The target is a bacterial VOC family protein: MEIRGLCPLLGVFDMPRSVRFYCDNLGFEIHQRSATYAVEDGVELFHWAWLRRDDAELMLNTAYDEGQRPDLENLMRVAAHQDTTLYLACPDVDGAYEELKAKGVSCEPPQTAWYGMRQLSMRDPDGFGVVLQWRAE

The starting design is a 75-residue minibinder: DDKLEFIETLYDDENVKIFHYRYEDDDGRTDIYVLILPLGDGYVQVIVIYDIYDDDGNFSRDIETYRVRKEDLLQ

Predicted complex (target, then binder):
């Protein structure tokens, strides 16, 4: 058996919010997406996106059917996502931190974990953990 | 002035409580959600979700989790 990659599918409440996090902040690009189903305040709404940056990829899918976005976000779902973290291989963690600061993104400075990894830790808009890491020198 | 305000109780039964607070200052607004969930063995999980809106309209979210004995919450 050969497995040649991983592409997680994340359930999201607000697609534009998640796209801003992964694309504007983290430099992912939309490789493919579903058709636009609505436009709100000049922003196209769609239910699904396939994001890629270098060798990293993930998919986003709205946590609701077309036209049925709940008024109130389910905070229990957000809290439950704390047990899921995406680890992104990033050779220059400190350089990534400086890049995010320059963009005005609020995040804590990198830390070196006891097991020898330099880590920049963030939380995505739906409560999933996101860690940029590389082995500390 | 004091900028932390209780907004509402979002959910409250014998097992689960969810409260909504708001903090505002010159730099923006933070909506704060406090979830109190049972863990068993006399403990609860306290989860605090911070929804931070800065003056430029940027959104960020932080989550903190605490394991607390029920008797310590009753103070």

Three binder strands face the target. Binder Y33, L35, L37, I47 and I49 cover a hydrophobic helical patch made of target L75, M76, V78 and A79. On the adjoining strand, binder F59, R61 and I63 reach target R17, P125 and R123, and binder T65 hydrogen-bonds to target Q82.

All structures are computed, as is every verdict on whether binding rises, falls or holds; nothing is measured. Each mutant is made from, and compared with, the best design so far, called the template.

## Mutant 1: Y33R+L37F+R61N

Binder Y33 rests on target L75, and binder L37 on target M76. Binder R61 forms a salt bridge with target E73, lies against V78 and hydrogen-bonds to the P125 backbone, though it sits near the like-charged R17. In silico, Y33R+L37F+R61N should lower affinity for the target. No reliable pose emerges. Asparagine is short and uncharged, so a lost salt bridge is one plausible cause.

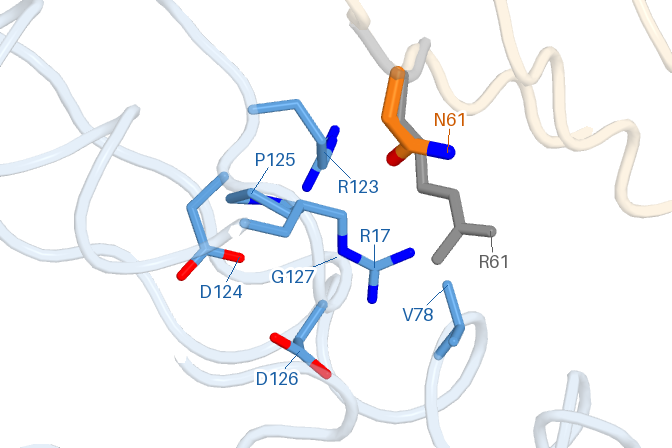
R61N overlaid on the template's pose near target R17, V78 and P125, with the old side chain gray, the new one orange and target residues blue. The close-ups each come from a single predicted structure, whose polar contacts are dashed; the text goes by what most predictions agree on, which may be fewer bonds.

## Mutant 2: F59Y+R61H+I63D

Binder F59 lies against target R17 and P125, binder R61 pairs with target E73, and binder I63 meets target Q82 and R123. This entry is a predicted regression from the template. Its placement is uncertain. Histidine lacks arginine's reach, and aspartate puts charge where a hydrocarbon sat; either could hurt.

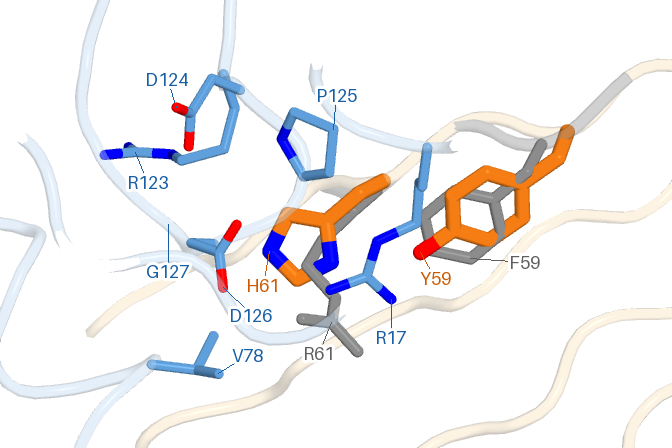
R61H and F59Y overlaid on the template's pose near target R17, V78 and P125.

## Mutant 3: L35M+I63Q

Binder L35 covers target L75 and M76, and binder I63 leans on target Q82 and R123. Variant L35M+I63Q is predicted to be affinity-lowering. It has no dependable pose. Both edits replace branched hydrocarbons with more flexible chains, which may fit less snugly.

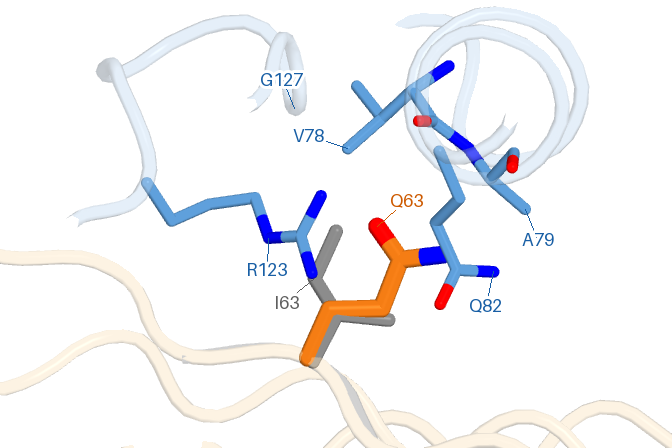
I63Q overlaid on the template's pose near target V78, Q82 and R123.

## Mutant 4: L37F+I47L+I49Q

Binder L37, I47 and I49 sit on the target helix, at M76, A79 and the L75/V78 pair respectively. With L37F+I47L+I49Q on the binder, modelled binding is down against the template. The complex is poorly defined. An amide on the hydrophobic patch is one suspect, though all three side chains change shape.

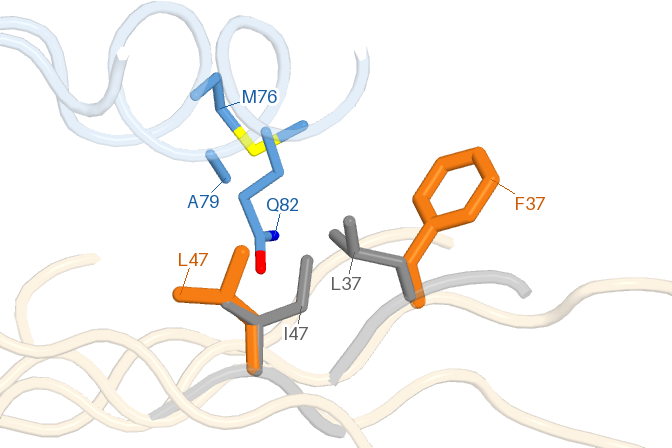
L37F and I47L overlaid on the template's pose near target M76, A79 and Q82.

## Mutant 5: D2G+L37I+N58Q

Binder L37 touches target M76, while binder D2, in a loop, and N58, on a strand, have no lasting contact. So, D2G+L37I+N58Q versus the template: the mutant is predicted to bind tighter. Binder I37 keeps the M76 contact, G2 stays clear, and the longer Q58 grazes target N25, K103, G104 and V105. These small shifts do not single out a cause. All three edits enter the template.

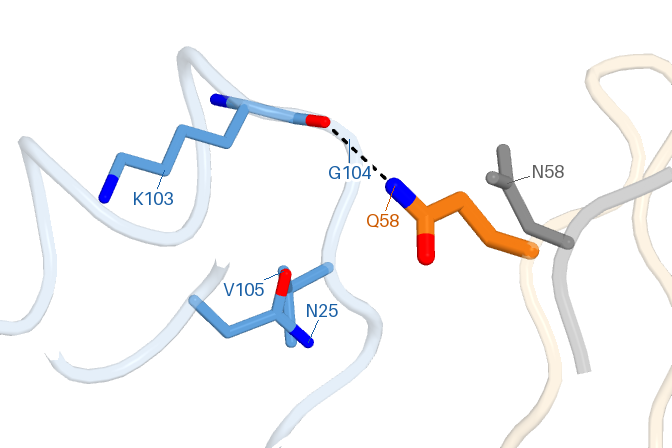
N58Q near target N25, K103, G104 and V105.

## Mutant 6: I49L+I63T

Binder I49 presses on target L75 and V78, and binder I63 now meets target V78, Q82 and R123. Note on I49L+I63T: computed binding goes down sharply. No credible pose remains. Leucine moves a branch point and threonine shrinks the hydrophobic surface, so both may loosen the fit around target V78.

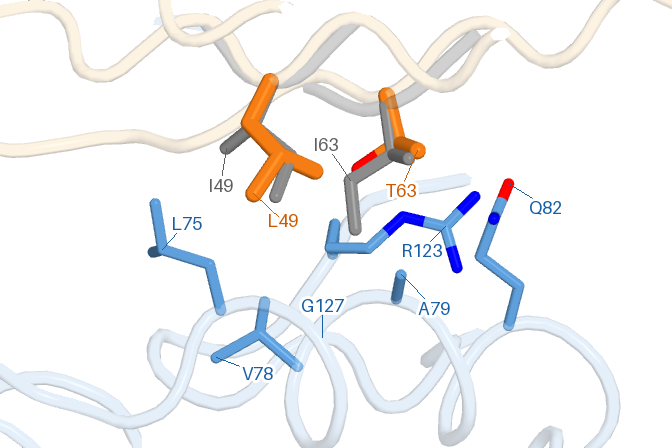
I63T and I49L overlaid on the template's pose near target L75, V78 and R123.

## Mutant 7: D51S+D56N

Binder D51 sits close to target E73, acid beside acid, while binder D56 is in a loop without a stable contact. In silico, D51S+D56N should raise affinity substantially. Binder S51 only brushes target E73, and N56 still has no partner. Elsewhere, binder Y33 gains target L72, binder I49 gains target A79, and binder Q58 hydrogen-bonds to target N25. Relief of charge repulsion probably lets the sheet settle, though the two edits are not tested apart. Both join the template.

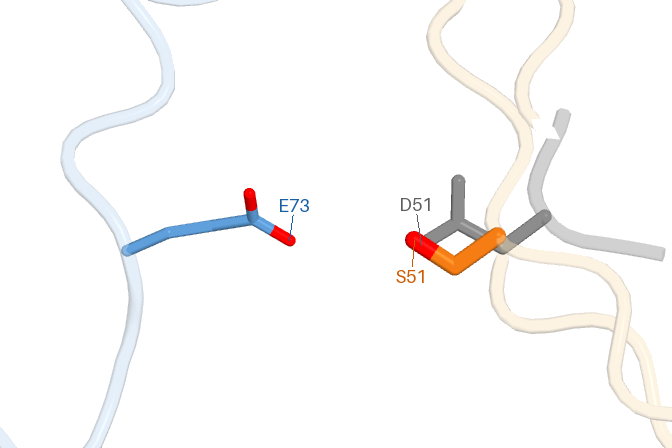
D51S beside target E73.

## Mutant 8: I47V+V68M

Binder I47 rests on target A79; binder V68 has no persistent contact. This entry shows essentially no predicted change from the template. Binder V47 skims target A79 and Q82, and M68 stays unengaged. Isoleucine's extra carbon seems to add little. The template stands.

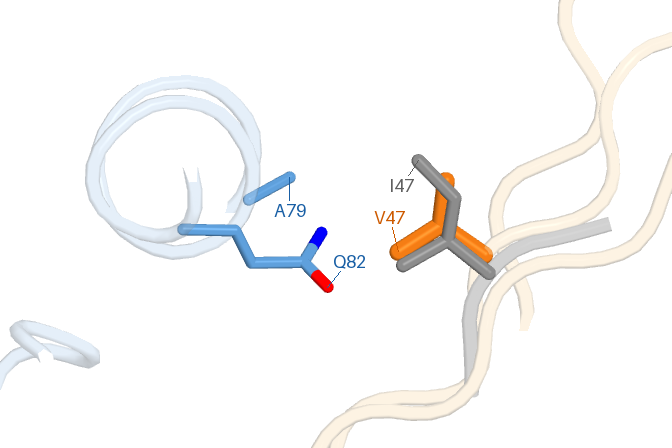
I47V near target A79 and Q82.

## Mutant 9: I47V+K70E

Binder I47 contacts target A79, while binder K70 lies in a loop with no regular partner. Variant I47V+K70E is modelled as roughly affinity-preserving. Valine again touches target A79 and Q82 lightly. The reversed charge finds no partner, which probably explains why it is tolerated.

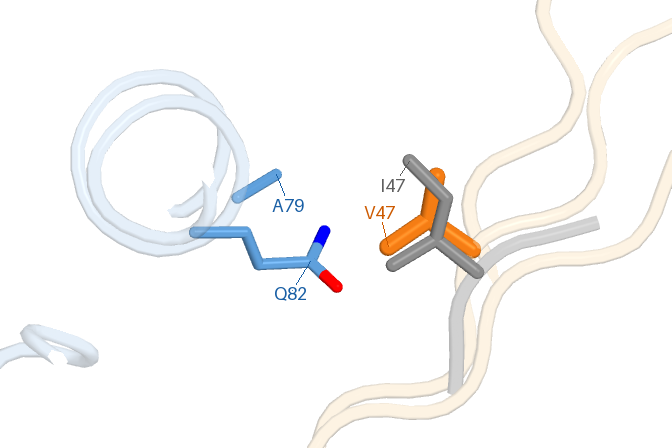
I47V beside target A79 and Q82.

## Mutant 10: E5R+Q45K+V48I

Binder E5, Q45 and V48 are strand residues with no sustained target contact. With E5R+Q45K+V48I on the binder, predicted binding is about flat. The replacements make none either, suggesting that added positive charge does little outside the interface.

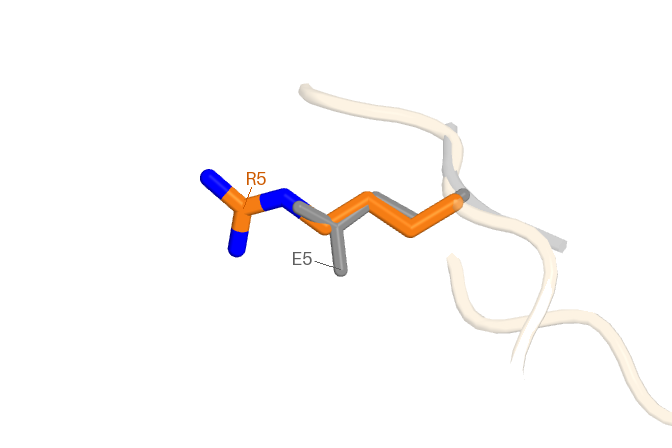
E5R, with no target residue close enough to draw.

## Mutant 11: Y21F+I47V

Binder Y21 has no stable hold on the target, and binder I47 sits on target A79. So, Y21F+I47V versus the template: they are expected to bind about the same. Binder F21 remains out of contact and V47 grazes target A79 and Q82. The tyrosine hydroxyl appears dispensable.

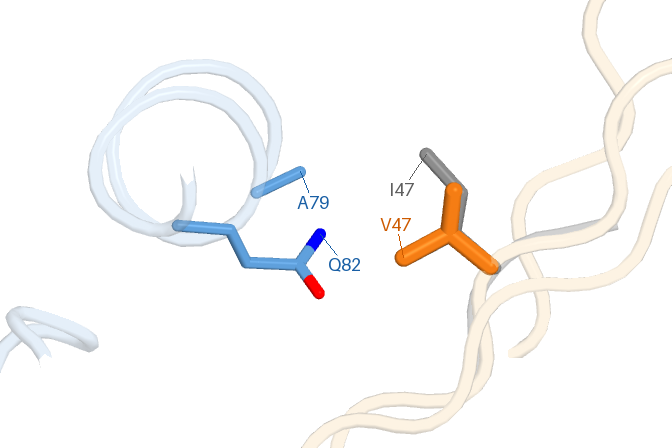
I47V next to target A79 and Q82.

## Mutant 12: L10Y+R61F

Binder L10 lies on target L72. Binder R61 holds its bonds to target E73 and the P125 backbone, and now nestles against V78, R123 and P125. Note on L10Y+R61F: predicted binding falls steeply. The pose becomes unreliable. Phenylalanine can make neither of arginine's polar bonds, and tyrosine may also crowd target L72.

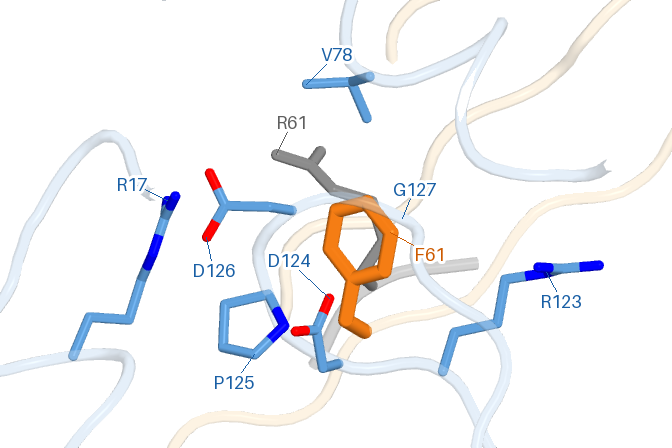
R61F near target R17, V78, R123 and P125.

## Mutant 13: I49L+D54E+F59H

Binder I49 spans target L75, V78 and A79, binder D54 brushes target G104, and binder F59 covers target R17 and P125. In silico, I49L+D54E+F59H should lower affinity greatly. No clear docking results. Both mutants carrying I49L fare badly, hinting that shape matters there, although histidine may also cover the target proline less well.

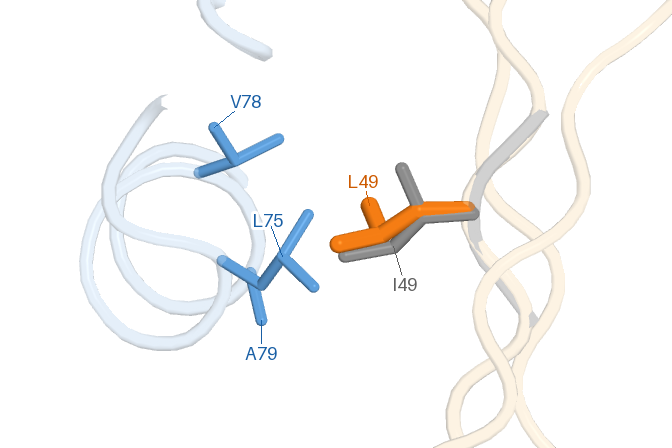
I49L overlaid on the template's pose near target L75, V78 and A79.

## Mutant 14: Y11E+L74F

Binder Y11, on the first strand, and L74, near the C-terminus, make no lasting contact. This entry is computed to be about level with the template. Neither new residue engages the target, which likely explains the tolerance for such different chemistry.

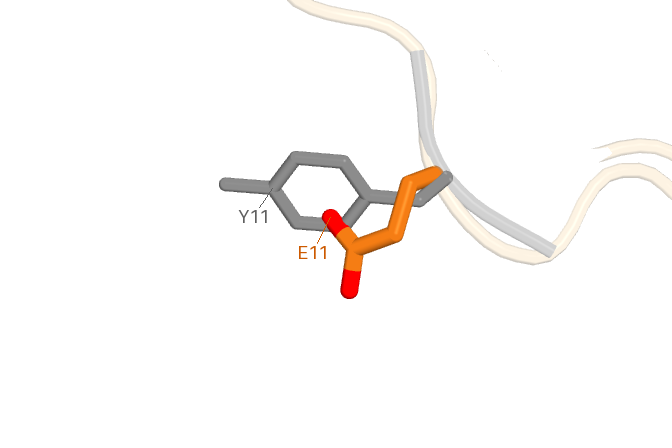
Y11E, with no target residue within drawing range.

## Mutant 15: V16W+R61Y

Binder V16 just reaches target M76, and binder R61 links target E73 to the P125 backbone. Variant V16W+R61Y is predicted to be strongly affinity-lowering. It yields no trustworthy pose. Tyrosine can donate a hydrogen bond but cannot form the salt bridge, and tryptophan may be too bulky beside target M76.

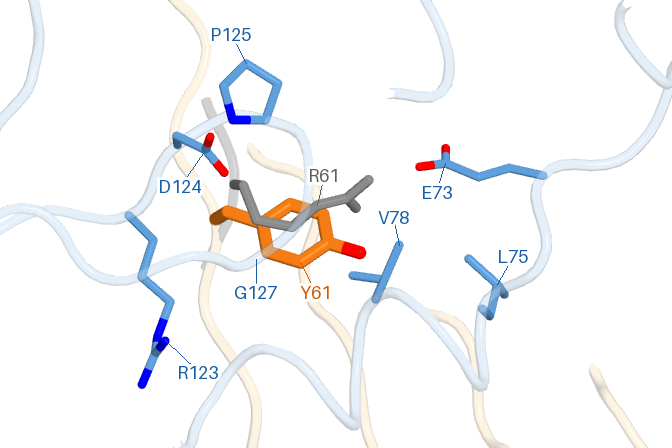
R61Y near target E73, V78, R123 and P125.

## Mutant 16: L35H+I37K+I63L

Binder L35 covers target L75 and M76, binder I37 now only grazes M76, and binder I63 meets target V78, Q82 and R123. With L35H+I37K+I63L on the binder, modelled binding is far down. Binder H35 loses L75 and hardly reaches M76, K37 disengages, and L63 keeps Q82 and R123 but loses V78. All three withdraw from the target's hydrophobic patch, the likely reason for the drop.

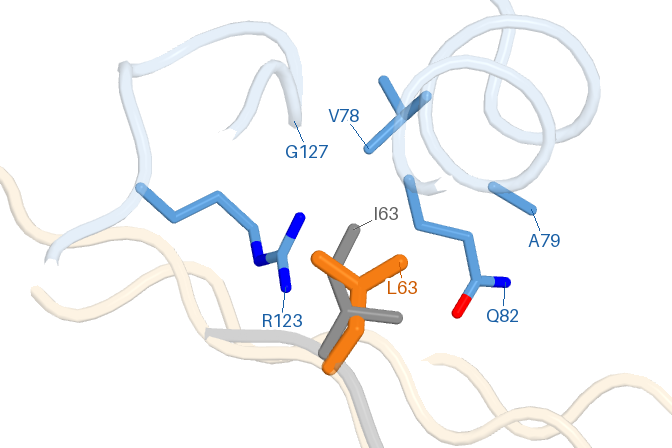
I63L near target V78, Q82 and R123.

## Mutant 17: L35N+I47E+I49M

Binder L35, I47 and I49 together cover target L75, M76, V78 and A79. So, L35N+I47E+I49M versus the template: the mutant is expected to bind far more weakly. Its position on the target is unresolved. An amide and an acid are probably costly to bury here, and methionine lacks isoleucine's branched shape.

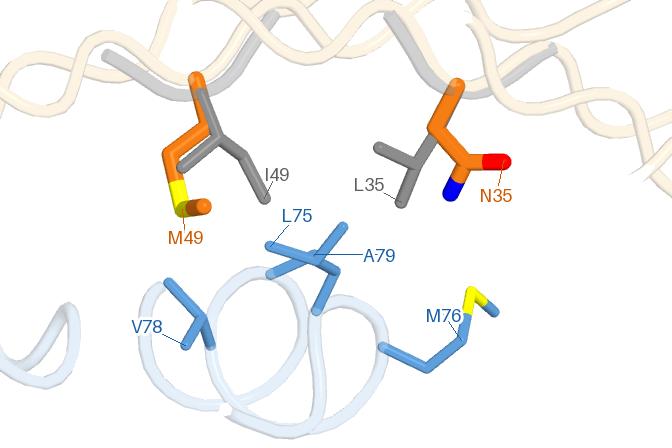
I49M and L35N overlaid on the template's pose near target L75, M76, V78 and A79.

## Mutant 18: I37W+I47Y+R61F

Binder I37 skims target M76, binder I47 rests on target A79, and binder R61 pairs with target E73. Note on I37W+I47Y+R61F: computed binding goes down a long way. No convincing pose is found. Large rings may hold the sheet off the helix, and the salt bridge is again impossible.

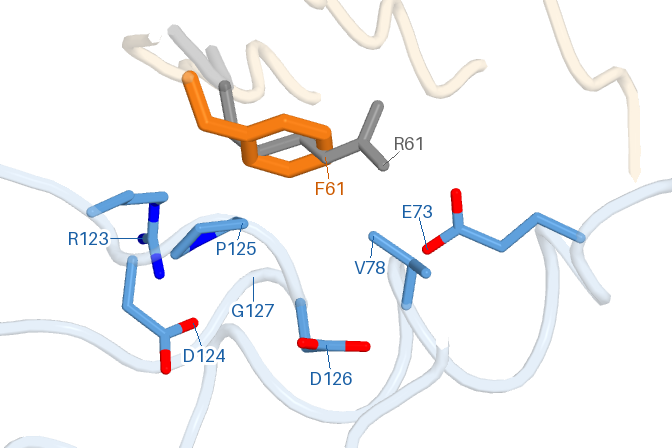
R61F near target E73, V78, R123 and P125.

## Mutant 19: E5R+I47V+Q58N

Binder E5 has no regular partner, binder I47 touches target A79, and binder Q58 hydrogen-bonds to target N25. In silico, E5R+I47V+Q58N should leave affinity about unchanged. Binder R5 stays clear, V47 brushes target A79 and Q82, and N58 loses the hydrogen bond. That bond therefore seems nonessential, which cautions against crediting N58Q for the gain in mutant 5.

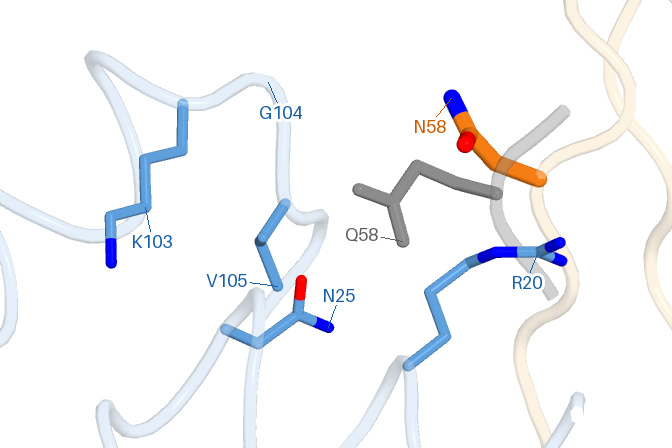
Q58N near target R20, N25 and K103.

## The best design and what the target favors

The best design is mutant 7, carrying D2G+L37I+D51S+D56N+N58Q: DGKLEFIETLYDDENVKIFHYRYEDDDGRTDIYVLIIPLGDGYVQVIVIYSIYDDNGQFSRDIETYRVRKEDLLQ

It is predicted to bind far better than the start, with a confidently modelled interface.

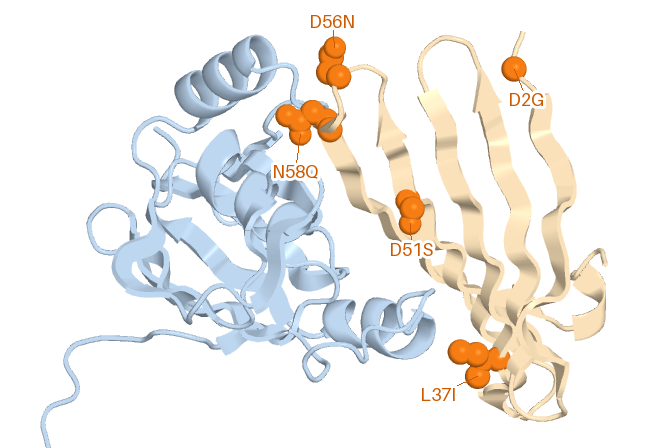
The whole final complex, with the target pale blue, the binder pale orange and side chains that differ from the start as orange spheres.

The predictions favor a hydrophobic sheet against target L72, L75, M76, V78 and A79. On the binder, that means leucine at 10 and 35, tyrosine at 33, and isoleucine at 49 and 63. Position 47 accepts isoleucine or valine, and 37 carries isoleucine at the edge of the patch.

Beside this patch, they favor binder F59 against target R17 and P125, and binder R61 bonded to target E73 and the P125 backbone. A small neutral residue suits binder position 51, next to target E73. Binder T65 keeps its hydrogen bond to target Q82 but is untested, while the bond from binder Q58 appears optional.

The predictions argue against an acid near target E73, replacing binder R61, and adding polar groups or bulky rings over the helix. Even conservative swaps at binder 35, 49 and 63 appear only in mutants modelled as weaker. Because every mutant combines edits, these preferences are inferences from recurring patterns.